# Designing a minibinder against a Pseudomonas integrase

The target was an integrase from Pseudomonas, possibly a single domain of it.

Target sequence: MYTLSPLPAQEAIASLKGLFKGKGQLLTLAETCIGQRDELMLHDMPRLLERAHVSPLHLLPVQLSRHGSQAGTCFLRWRRVDRSAMGTATWQAQLLAGHTPDALVPTLHRLEQQRLLFNAKISLLHAIAQLAQSTASKLDVAERTYQKRLSAIVSEAQ

Starting binder sequence: DFFGLESDEEVELFVVLMFEFLLEYGATIDEAAEIIYEILTKKYSKEKAAEYTKKGKEKFLKKIKEEQQ

Predicted starting complex, target first:
């Protein structure tokens, strides 16, 4: 049974209420999430790819590979070695295939669990960073709009 | 696309992890659900986002109940 690991968000950086009260705290949260995402891609991803390629897994017609997306993020994806297909269905077909050695079935299952968790962690860190950056931008616009109104009030009084 | 999540299971796992993260930061369950829903509507229909949020919430609550036993 694979359990979900807690994400590294236990530092006393901000409560959720503090998260949405200040532009500076939002930008710091975004930077922290991006840093943690980059650490996962730098360290955890290569280690997972190596485990997925050890003998005799490298003899299977499927492989775990890195897949890039926008904004400098990478995810893990199964694909056929001949490049005819990719995605979770490729892993499912391989797990169920009669030619897949029985001894590899638990290992393929563990690798899929690790891929799922890795991709979910990357997605979480990216989503929080995007939300924090977007909210900080909206706060900035609101402040500039408010200051524009105050300036107009002062000018009208003169 | 959105976060490289290829299946319903992956989106639901994402939602479980989001609940864990947001509750650690002091959100209530309801506050976390609202935030997760809004994030999901950037890619999914309102109906699908609500379904993922609901299913992920159920999985999260089951997980913490089992951990308390």
């Amino acid at each position: 049974m694979y359990t979900l690991s807690p994400l590294p968000a236990q530092e006393a950086i901000a409560s959720l209420k503090g998260l949405f009260k200040g532009k500076g705290q939002l930008l710091t949260l975004a930077e922290t999430c991006i840093g943690q995402r980059d650490e996962l891609m730098l360290h955890d991803m290569p280690r997972l790819l190596e485990r997925a390629h050890v003998s005799p897994l490298h003899l299977l017609p499927v492989q775990l590979s890195r897949h890039g997306s926008q904004a400098g993020t990478c995810f893990l994806r199964w694909r056929r070695v001949d490049r005819s297909a990719m995605g979770t269905a490729t892993w499912q077909a391989q797990l169920l295939a009669g030619h897949t050695p029985d001894a590899l079935v638990p290992t393929l299952h563990r690798l899929e669990q690790q891929r799922l968790l890795f991709n979910a962690k990357i997605s979480l860190l990216h989503a929080i960073a995007q939300l924090a950056q977007s909210t900080a931008s909206k706060l900035d616009v609101a402040e500039r709009t408010y200051q524009k109104r105050l300036s107009a009030i002062v000018s009208e009084a003169q | 696309d959105f976060f490289g999540l290829e299946s319903d299971e992956e989106v639901e796992l994402f939602v479980v992890l989001m609940f864990e993260f947001l509750l650690e930061y002091g959100a209530t369950i309801d506050e976390a659900a609202e935030i997760i829903y809004e994030i999901l509507t950037k890619k999914y229909s309102k109906e699908k986002a609500a379904e993922y949020t609901k299913k992920g919430k159920e999985k999260f609550l089951k997980k913490i109940k089992e951990e308390q036993q």

All structures and binding effects described here, however plausible, were computed rather than measured.

## Trial 1: p.Phe14Trp

The binder mutation p.Phe14Trp left computed binding about the same. Phe14, in the first helix, had packed against target Ser123, Leu124 and Ala127. Tryptophan traded Ala127 for Ala120 and added a hydrogen bond to Ser123, apparently an even exchange. The starting design remained the template, the best design so far.

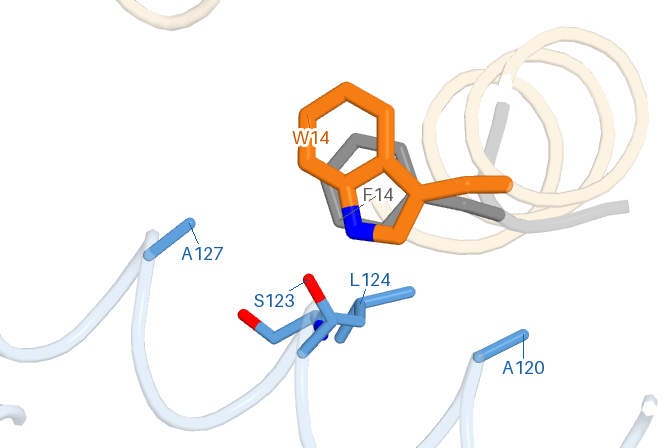
Close-up of p.Phe14Trp, with the old side chain gray, the new one orange, and target Ala120, Ser123, Leu124 and Ala127 blue. The close-ups each come from a single predicted structure, whose polar contacts are dashed; a bond that most other predictions lack is treated as absent in the text.

## Trial 2: p.Phe3Pro

The mutation p.Phe3Pro was predicted to boost binding and entered the template. In the binder's N-terminal loop, Phe3 had lain against target Phe75, Ser123, His126 and Ala127, its backbone hydrogen-bonded to Ser123. The binder shifted, and proline retained only Phe75. Lost contacts cannot explain a gain, but proline restricts backbone motion and may have steadied the loop.

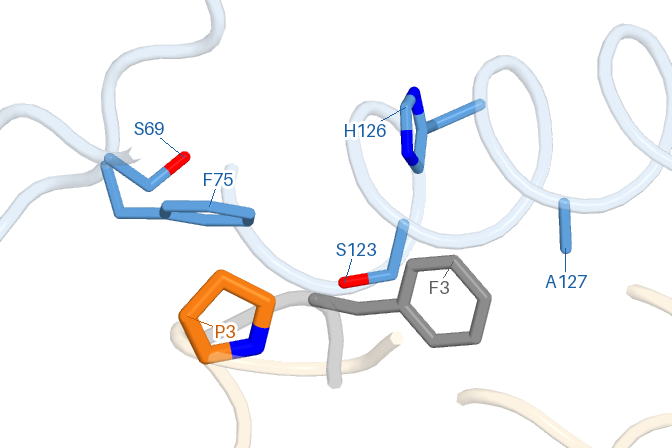
The p.Phe3Pro site with target Phe75, Ser123, His126 and Ala127.

## Trial 3: p.Tyr25Arg

Computed binding went up with p.Tyr25Arg, which was carried forward. Tyr25, in the binder's first helix, had rested on target Leu29. In a shifted pose, arginine only grazed target Leu19 and Leu29. Its long, charged side chain may suit a partly exposed position, although the contacts offered no clear explanation.

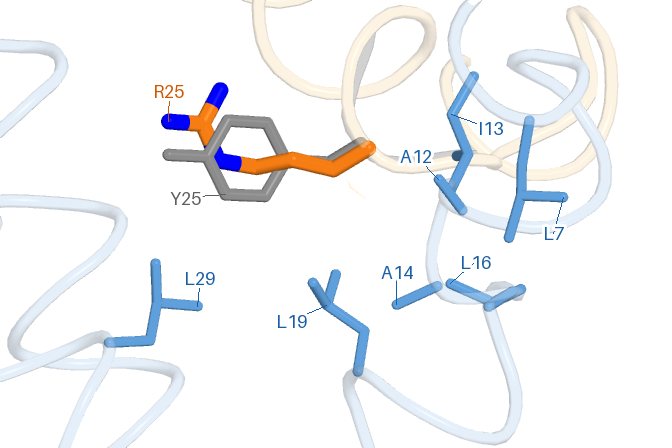
The p.Tyr25Arg site with target Leu16, Leu19 and Leu29.

## Trial 4: p.Arg25Met

The mutation p.Arg25Met was computed to be strongly unfavorable and was dropped. Methionine replaced arginine's light touch on target Leu19 and Leu29 with packing against Ser15 and Leu16, while binder Pro3 reached target Ser69. Closer packing did not help, suggesting that arginine's charge or reach mattered more.

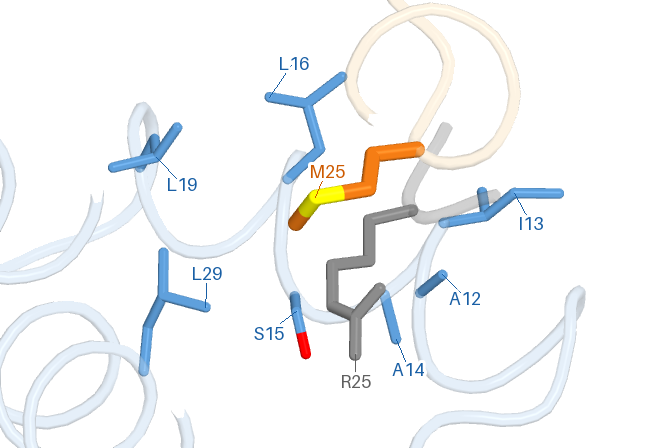
The p.Arg25Met site with target Ser15, Leu16, Leu19 and Leu29.

## Trial 5: p.Leu17Val + p.Glu34Asp + p.Lys54Arg

Together, p.Leu17Val + p.Glu34Asp + p.Lys54Arg sent computed binding sharply down, so the template stood. Leu17, in the first helix, had packed against target Leu117 and Ala120, whereas the shorter valine merely brushed Ala120 and Leu124. The binder moved, and its Glu10 gained a hydrogen bond to target Thr88. Positions 34 and 54, in the second and third helices, had no lasting target contact before or after. This trial alone could not apportion the loss.

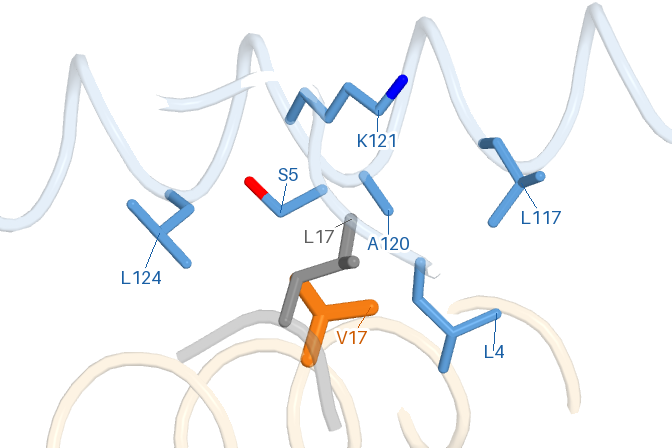
The p.Leu17Val site with target Leu117, Ala120, Lys121 and Leu124.

## Trial 6: p.Leu17Val

Alone, p.Leu17Val was predicted to diminish binding greatly and was discarded. Valine left target Leu117 and Ala120 for Leu124, and the pose shifted. Binder Pro3, Glu6 and Glu10 gained contacts, but the backbone of Gly4 lost its hydrogen bond to target Asn119. This mutation was thus sufficient to account for the preceding loss, perhaps because this template depended on leucine's reach to seat the helix.

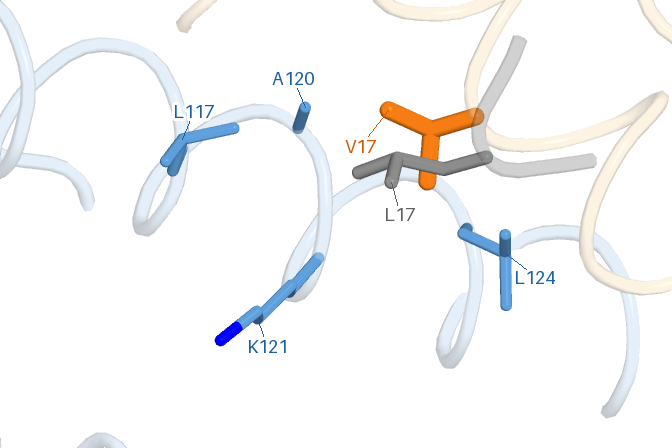
The p.Leu17Val mutation alone, beside target Leu117, Ala120 and Leu124.

## Trial 7: p.Phe2Met + p.Tyr37Phe + p.Gln68Asn

The combination p.Phe2Met + p.Tyr37Phe + p.Gln68Asn was computed to be roughly neutral and was not kept. The binder's loop residue Phe2 had skimmed target Ser123 and Ala127, and methionine made no persistent contact. Neither did the old or new residues at helical positions 37 and 68. Although the pose moved, little interface seemed to be at stake.

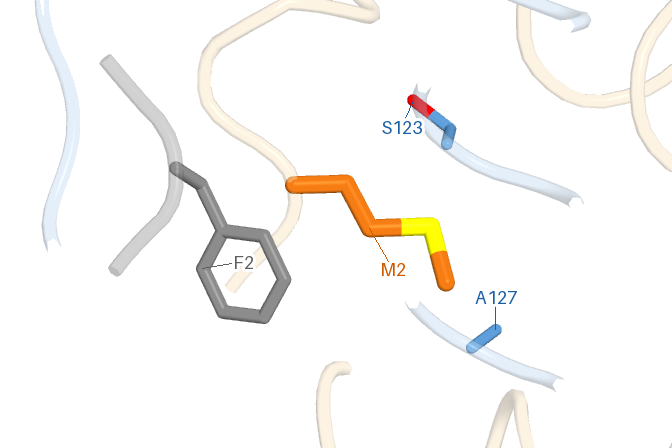
The p.Phe2Met site with target Ser123 and Ala127.

## Trial 8: p.Glu10Asp + p.Glu24Asp + p.Glu31Leu

Computed binding held about level with p.Glu10Asp + p.Glu24Asp + p.Glu31Leu, leaving the template in place. In the first helix, Asp10 preserved glutamate's salt bridge to target Arg115 and its packing on Leu116, while position 24 stayed out of contact. In the second, Leu31 newly grazed target Leu19. The pose shifted, and binder Glu6 lost its bridge to Arg115. Keeping the charge at position 10 may have made the shortening tolerable.

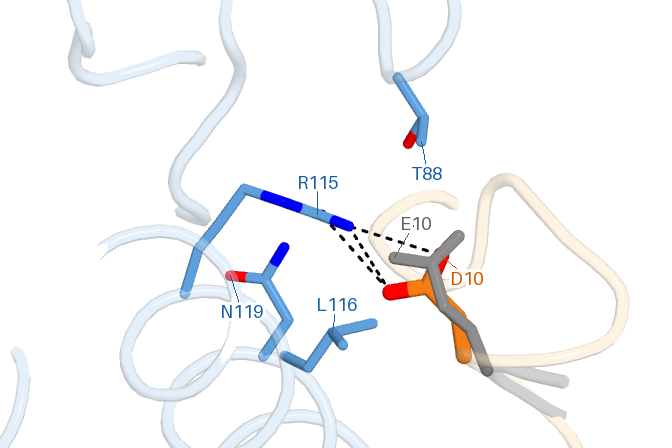
The p.Glu10Asp site with target Arg115 and Leu116.

## Trial 9: p.Glu24Leu

With p.Glu24Leu, computed binding went down steeply, and the mutation was set aside. Neither residue at this first-helix position touched the target consistently, though the binder moved and its Pro3 met target Ser69. The contacts did not explain the loss. Since aspartate had been tolerated within a combination, a negative or polar surface may be preferable here.

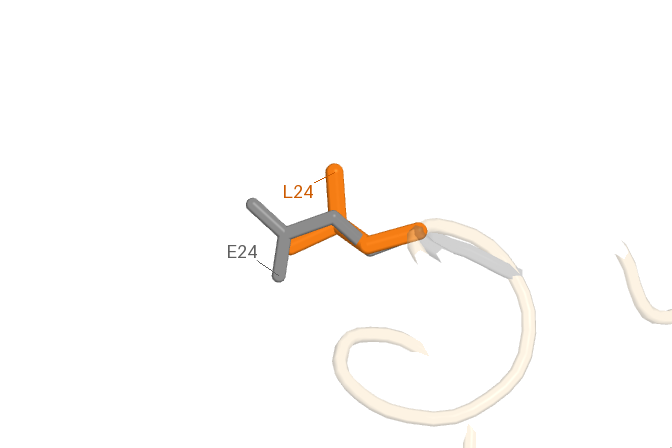
The p.Glu24Leu site, with the old binder overlaid on the new pose and no target residue near enough to draw.

## Trial 10: p.Glu6His

The mutation p.Glu6His was predicted to diminish binding severely and was not retained. From the binder's loop, Glu6 had formed salt bridges with target Arg77 and Arg115 and hydrogen bonds with Thr88, including its backbone. Histidine made only glancing contact with Arg77. The pose shifted, and binder Gly4 lost its bond to target Asn119. A mostly neutral ring probably could not replace a carboxylate between arginines.

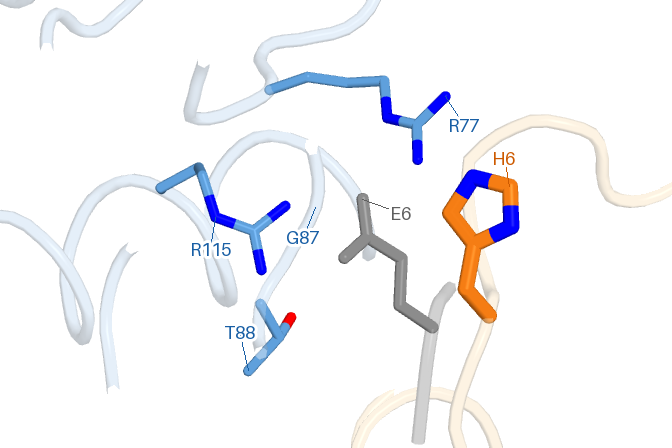
The p.Glu6His site with target Arg77, Thr88 and Arg115.

## Trial 11: p.Glu6Asp

The mutation p.Glu6Asp was computed to be highly unfavorable, so Glu6 stayed. Aspartate kept the bridge to target Arg77 but lost Arg115 and Thr88. Binder Pro3 gained a backbone hydrogen bond to target Ser123, while Gly4 again lost Asn119. Taken with histidine, this suggested that the site needed both negative charge and glutamate's length.

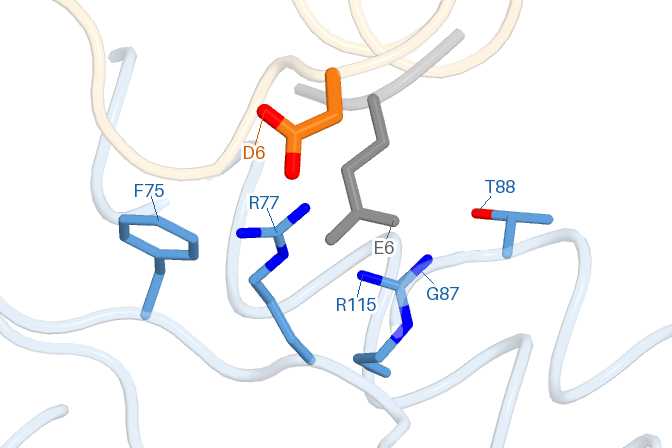
The p.Glu6Asp site with target Arg77, Thr88 and Arg115.

## Trial 12: p.Arg25Asn

Computed binding went far down with p.Arg25Asn, and the template kept arginine. The binder shifted, and asparagine settled against target Leu16 instead of brushing Leu19 and Leu29. Aromatic, aliphatic and neutral polar residues had now all fared worse than arginine, consistent with a preference for a long, positive side chain, though no salt bridge explained it.

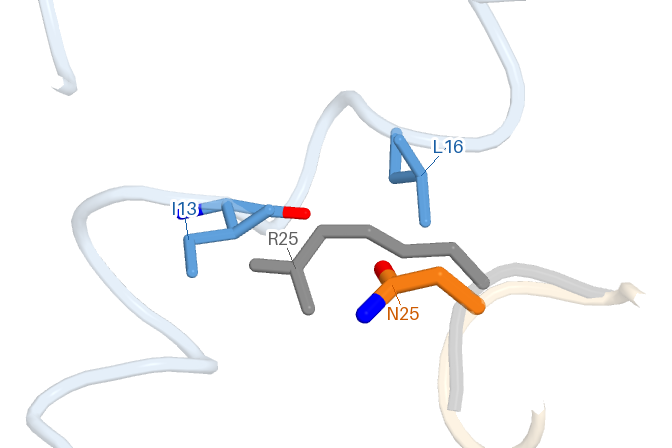
The p.Arg25Asn site near target Ile13 and Leu16, with the old binder overlaid on the new pose.

## Trial 13: p.Met18Gly + p.Lys43His + p.Thr53Val

The set p.Met18Gly + p.Lys43His + p.Thr53Val was computed to be favorable and became the new template. Met18, in the first helix, had packed against target Leu124 and Ile128, whereas glycine scarcely reached Leu124. Positions 43 and 53, in the second and third helices, remained without stable target contacts. In the shifted pose, binder Pro3 made a backbone hydrogen bond to target Ser123, and binder Phe21 packed against target Leu29. Removing bulk may have let the helix reseat, but no mutation was tested alone, so none could be credited.

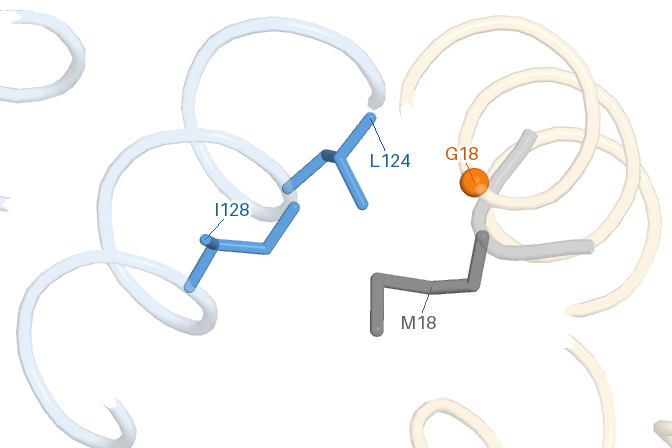
The p.Met18Gly site with target Leu124 and Ile128.

## Trial 14: p.Ile39Val

The mutation p.Ile39Val was predicted to diminish binding and was left behind. Both residues packed from the second helix onto target Ala127 and Leu131, and binder Leu22 gained contact with target Ile128. The partners did not explain the decline, but the smaller valine may have filled this hydrophobic patch less well.

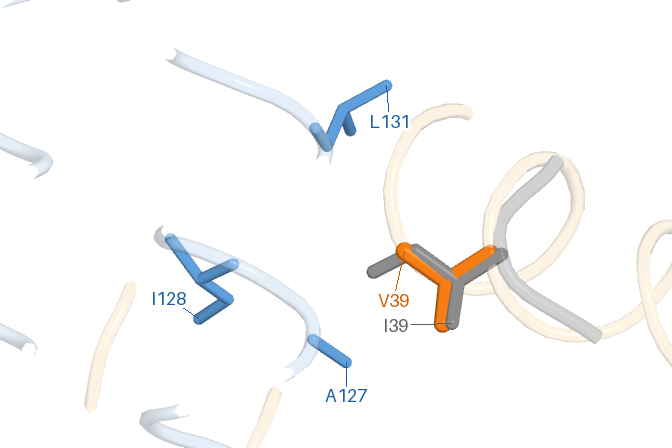
The p.Ile39Val site with target Ala127, Ile128 and Leu131.

## Trial 15: p.Glu10Gln + p.Phe14Glu + p.Ile35Val

Combining p.Glu10Gln + p.Phe14Glu + p.Ile35Val drove computed binding down sharply, and none was kept. Gln10 retained target Leu116 but lost the bridge to Arg115. Glu14 hydrogen-bonded to target Ser123 and kept Leu124 but lost Ala127. Val35, in the second helix, exchanged target Leu16 for Leu19 and Phe20.

The binder moved, gaining packing around target Ile128 and Leu131, while its Pro3 and Leu5 lost target Ser123 and its Glu6 lost the bridge to Arg77. Removing a paired charge and placing another against a hydrophobic surface were both plausible causes, though neither was isolated.

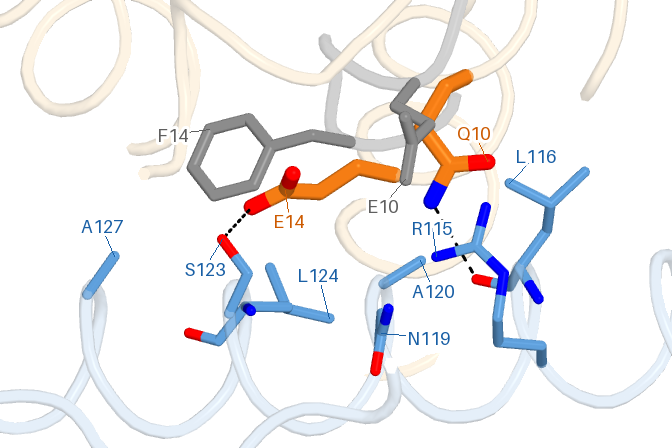
The p.Glu10Gln and p.Phe14Glu sites with target Arg115, Leu116, Ser123, Leu124 and Ala127.

## Trial 16: p.Ala27Leu

Computed binding hardly moved with p.Ala27Leu, so the template was unchanged. In the loop after the binder's first helix, alanine had just reached target Leu19, and leucine packed against both Ser15 and Leu19. Extra hydrophobic contact here apparently added little.

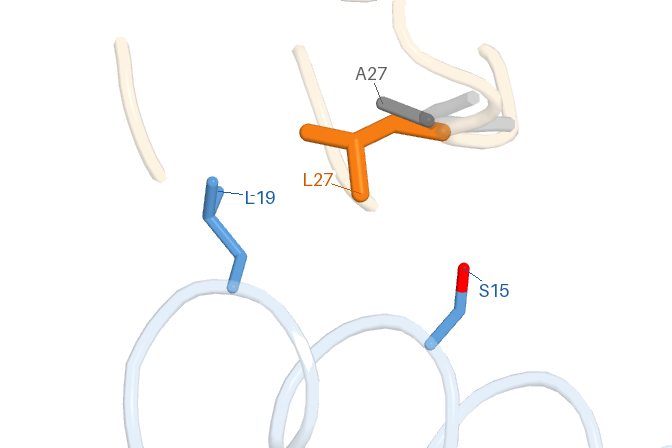
The p.Ala27Leu site with target Ser15 and Leu19.

## Trial 17: p.Lys54Arg

Alone, p.Lys54Arg was predicted to leave binding essentially unchanged and was not adopted. Neither residue engaged the target from the third helix, although binder Phe2 lost its packing on target Ser123. Preserving the charge away from the interface was presumably easy to accommodate.

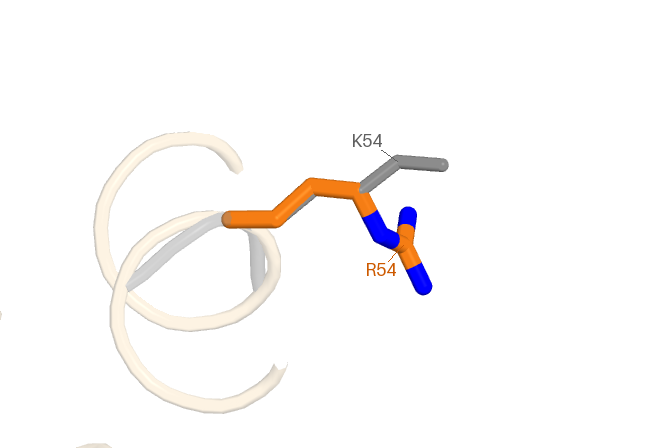
The p.Lys54Arg site, with no target residue near enough to draw.

## Trial 18: p.Leu17Val

On the current template, p.Leu17Val was computed to be about neutral and was not carried forward. Leucine had contacted target Leu117, Ala120 and Lys121, whereas valine contacted Lys121 and Leu124. Binder Leu22 and Glu38 gained packing on target Ile128 and Leu131, respectively, which may have compensated. The same mutation had been very costly before trial 13, so its effect appeared to depend on the surrounding sequence and pose.

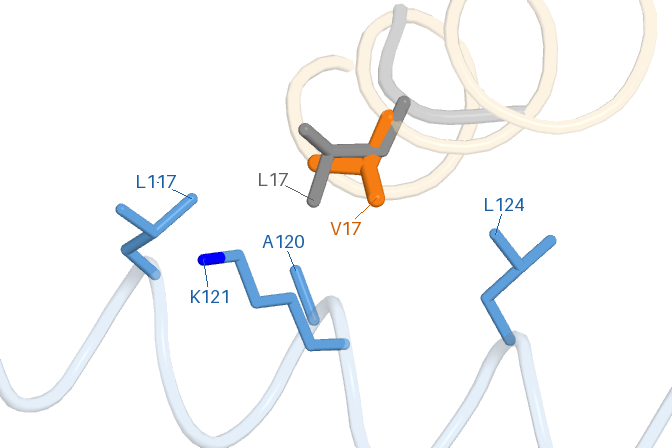
The p.Leu17Val mutation on the later template, with target Leu117, Ala120, Lys121 and Leu124.

## Trial 19: p.Ile29Leu

With p.Ile29Leu, computed binding stayed much the same, as did the template. Neither isomer at this second-helix position maintained contact with the target, so the swap probably left the interface undisturbed.

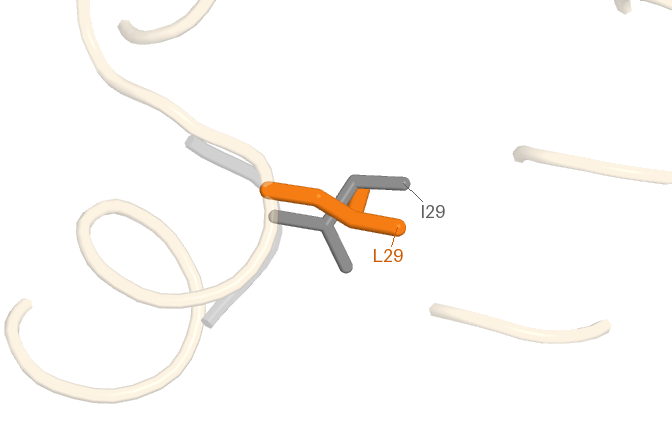
The p.Ile29Leu site, with no target residue near enough to draw.

## The overall best design

The best design came from trial 13 and carried p.Phe3Pro + p.Met18Gly + p.Tyr25Arg + p.Lys43His + p.Thr53Val. Its computed binding was far above that of the starting design, and its interface was modelled with confidence.

Final binder sequence: DFPGLESDEEVELFVVLGFEFLLERGATIDEAAEIIYEILTKHYSKEKAAEYVKKGKEKFLKKIKEEQQ

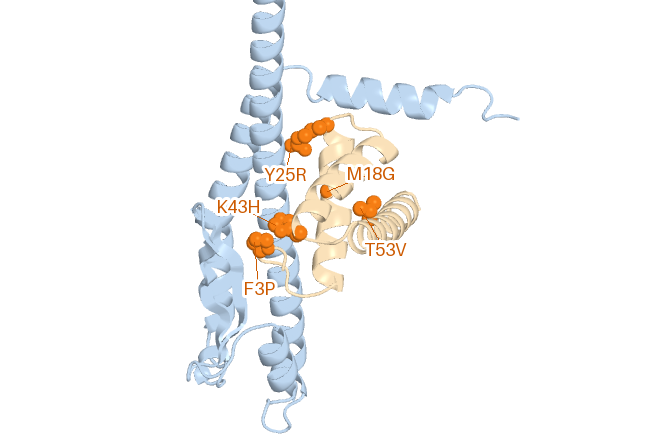
The final complex, with the target pale blue, the binder pale orange and side chains that differ from the start as orange spheres.

## What this target wants from a binder

The predictions favored acidic residues facing the target's arginines. Binder position 6 needed glutamate to span Arg77, Arg115 and Thr88. Position 10 also paired with Arg115 and tolerated aspartate within a combination.

Hydrophobic side chains carried most of the remaining modelled interface. Binder Leu13 and Leu17 covered target Leu116, Leu117, Ala120 and Lys121, and an aromatic residue at position 14 suited Ser123 and Leu124. Binder Phe21 met target Leu29, Cys33 and Ile128, binder Ile35 met target Leu16, and binder Ile39 met target Ala127 and Leu131. Proline at position 3 and arginine at position 25 were favored despite sparse contacts, while glycine at position 18 was favored only as part of its set.

The predictions argued against shortening or neutralizing the binder's Glu6, replacing Arg25 with methionine or asparagine, putting leucine at position 24, or trimming Ile39. Valine at position 17 was risky, depending on the template, and added packing alone was no reliable route to better computed binding.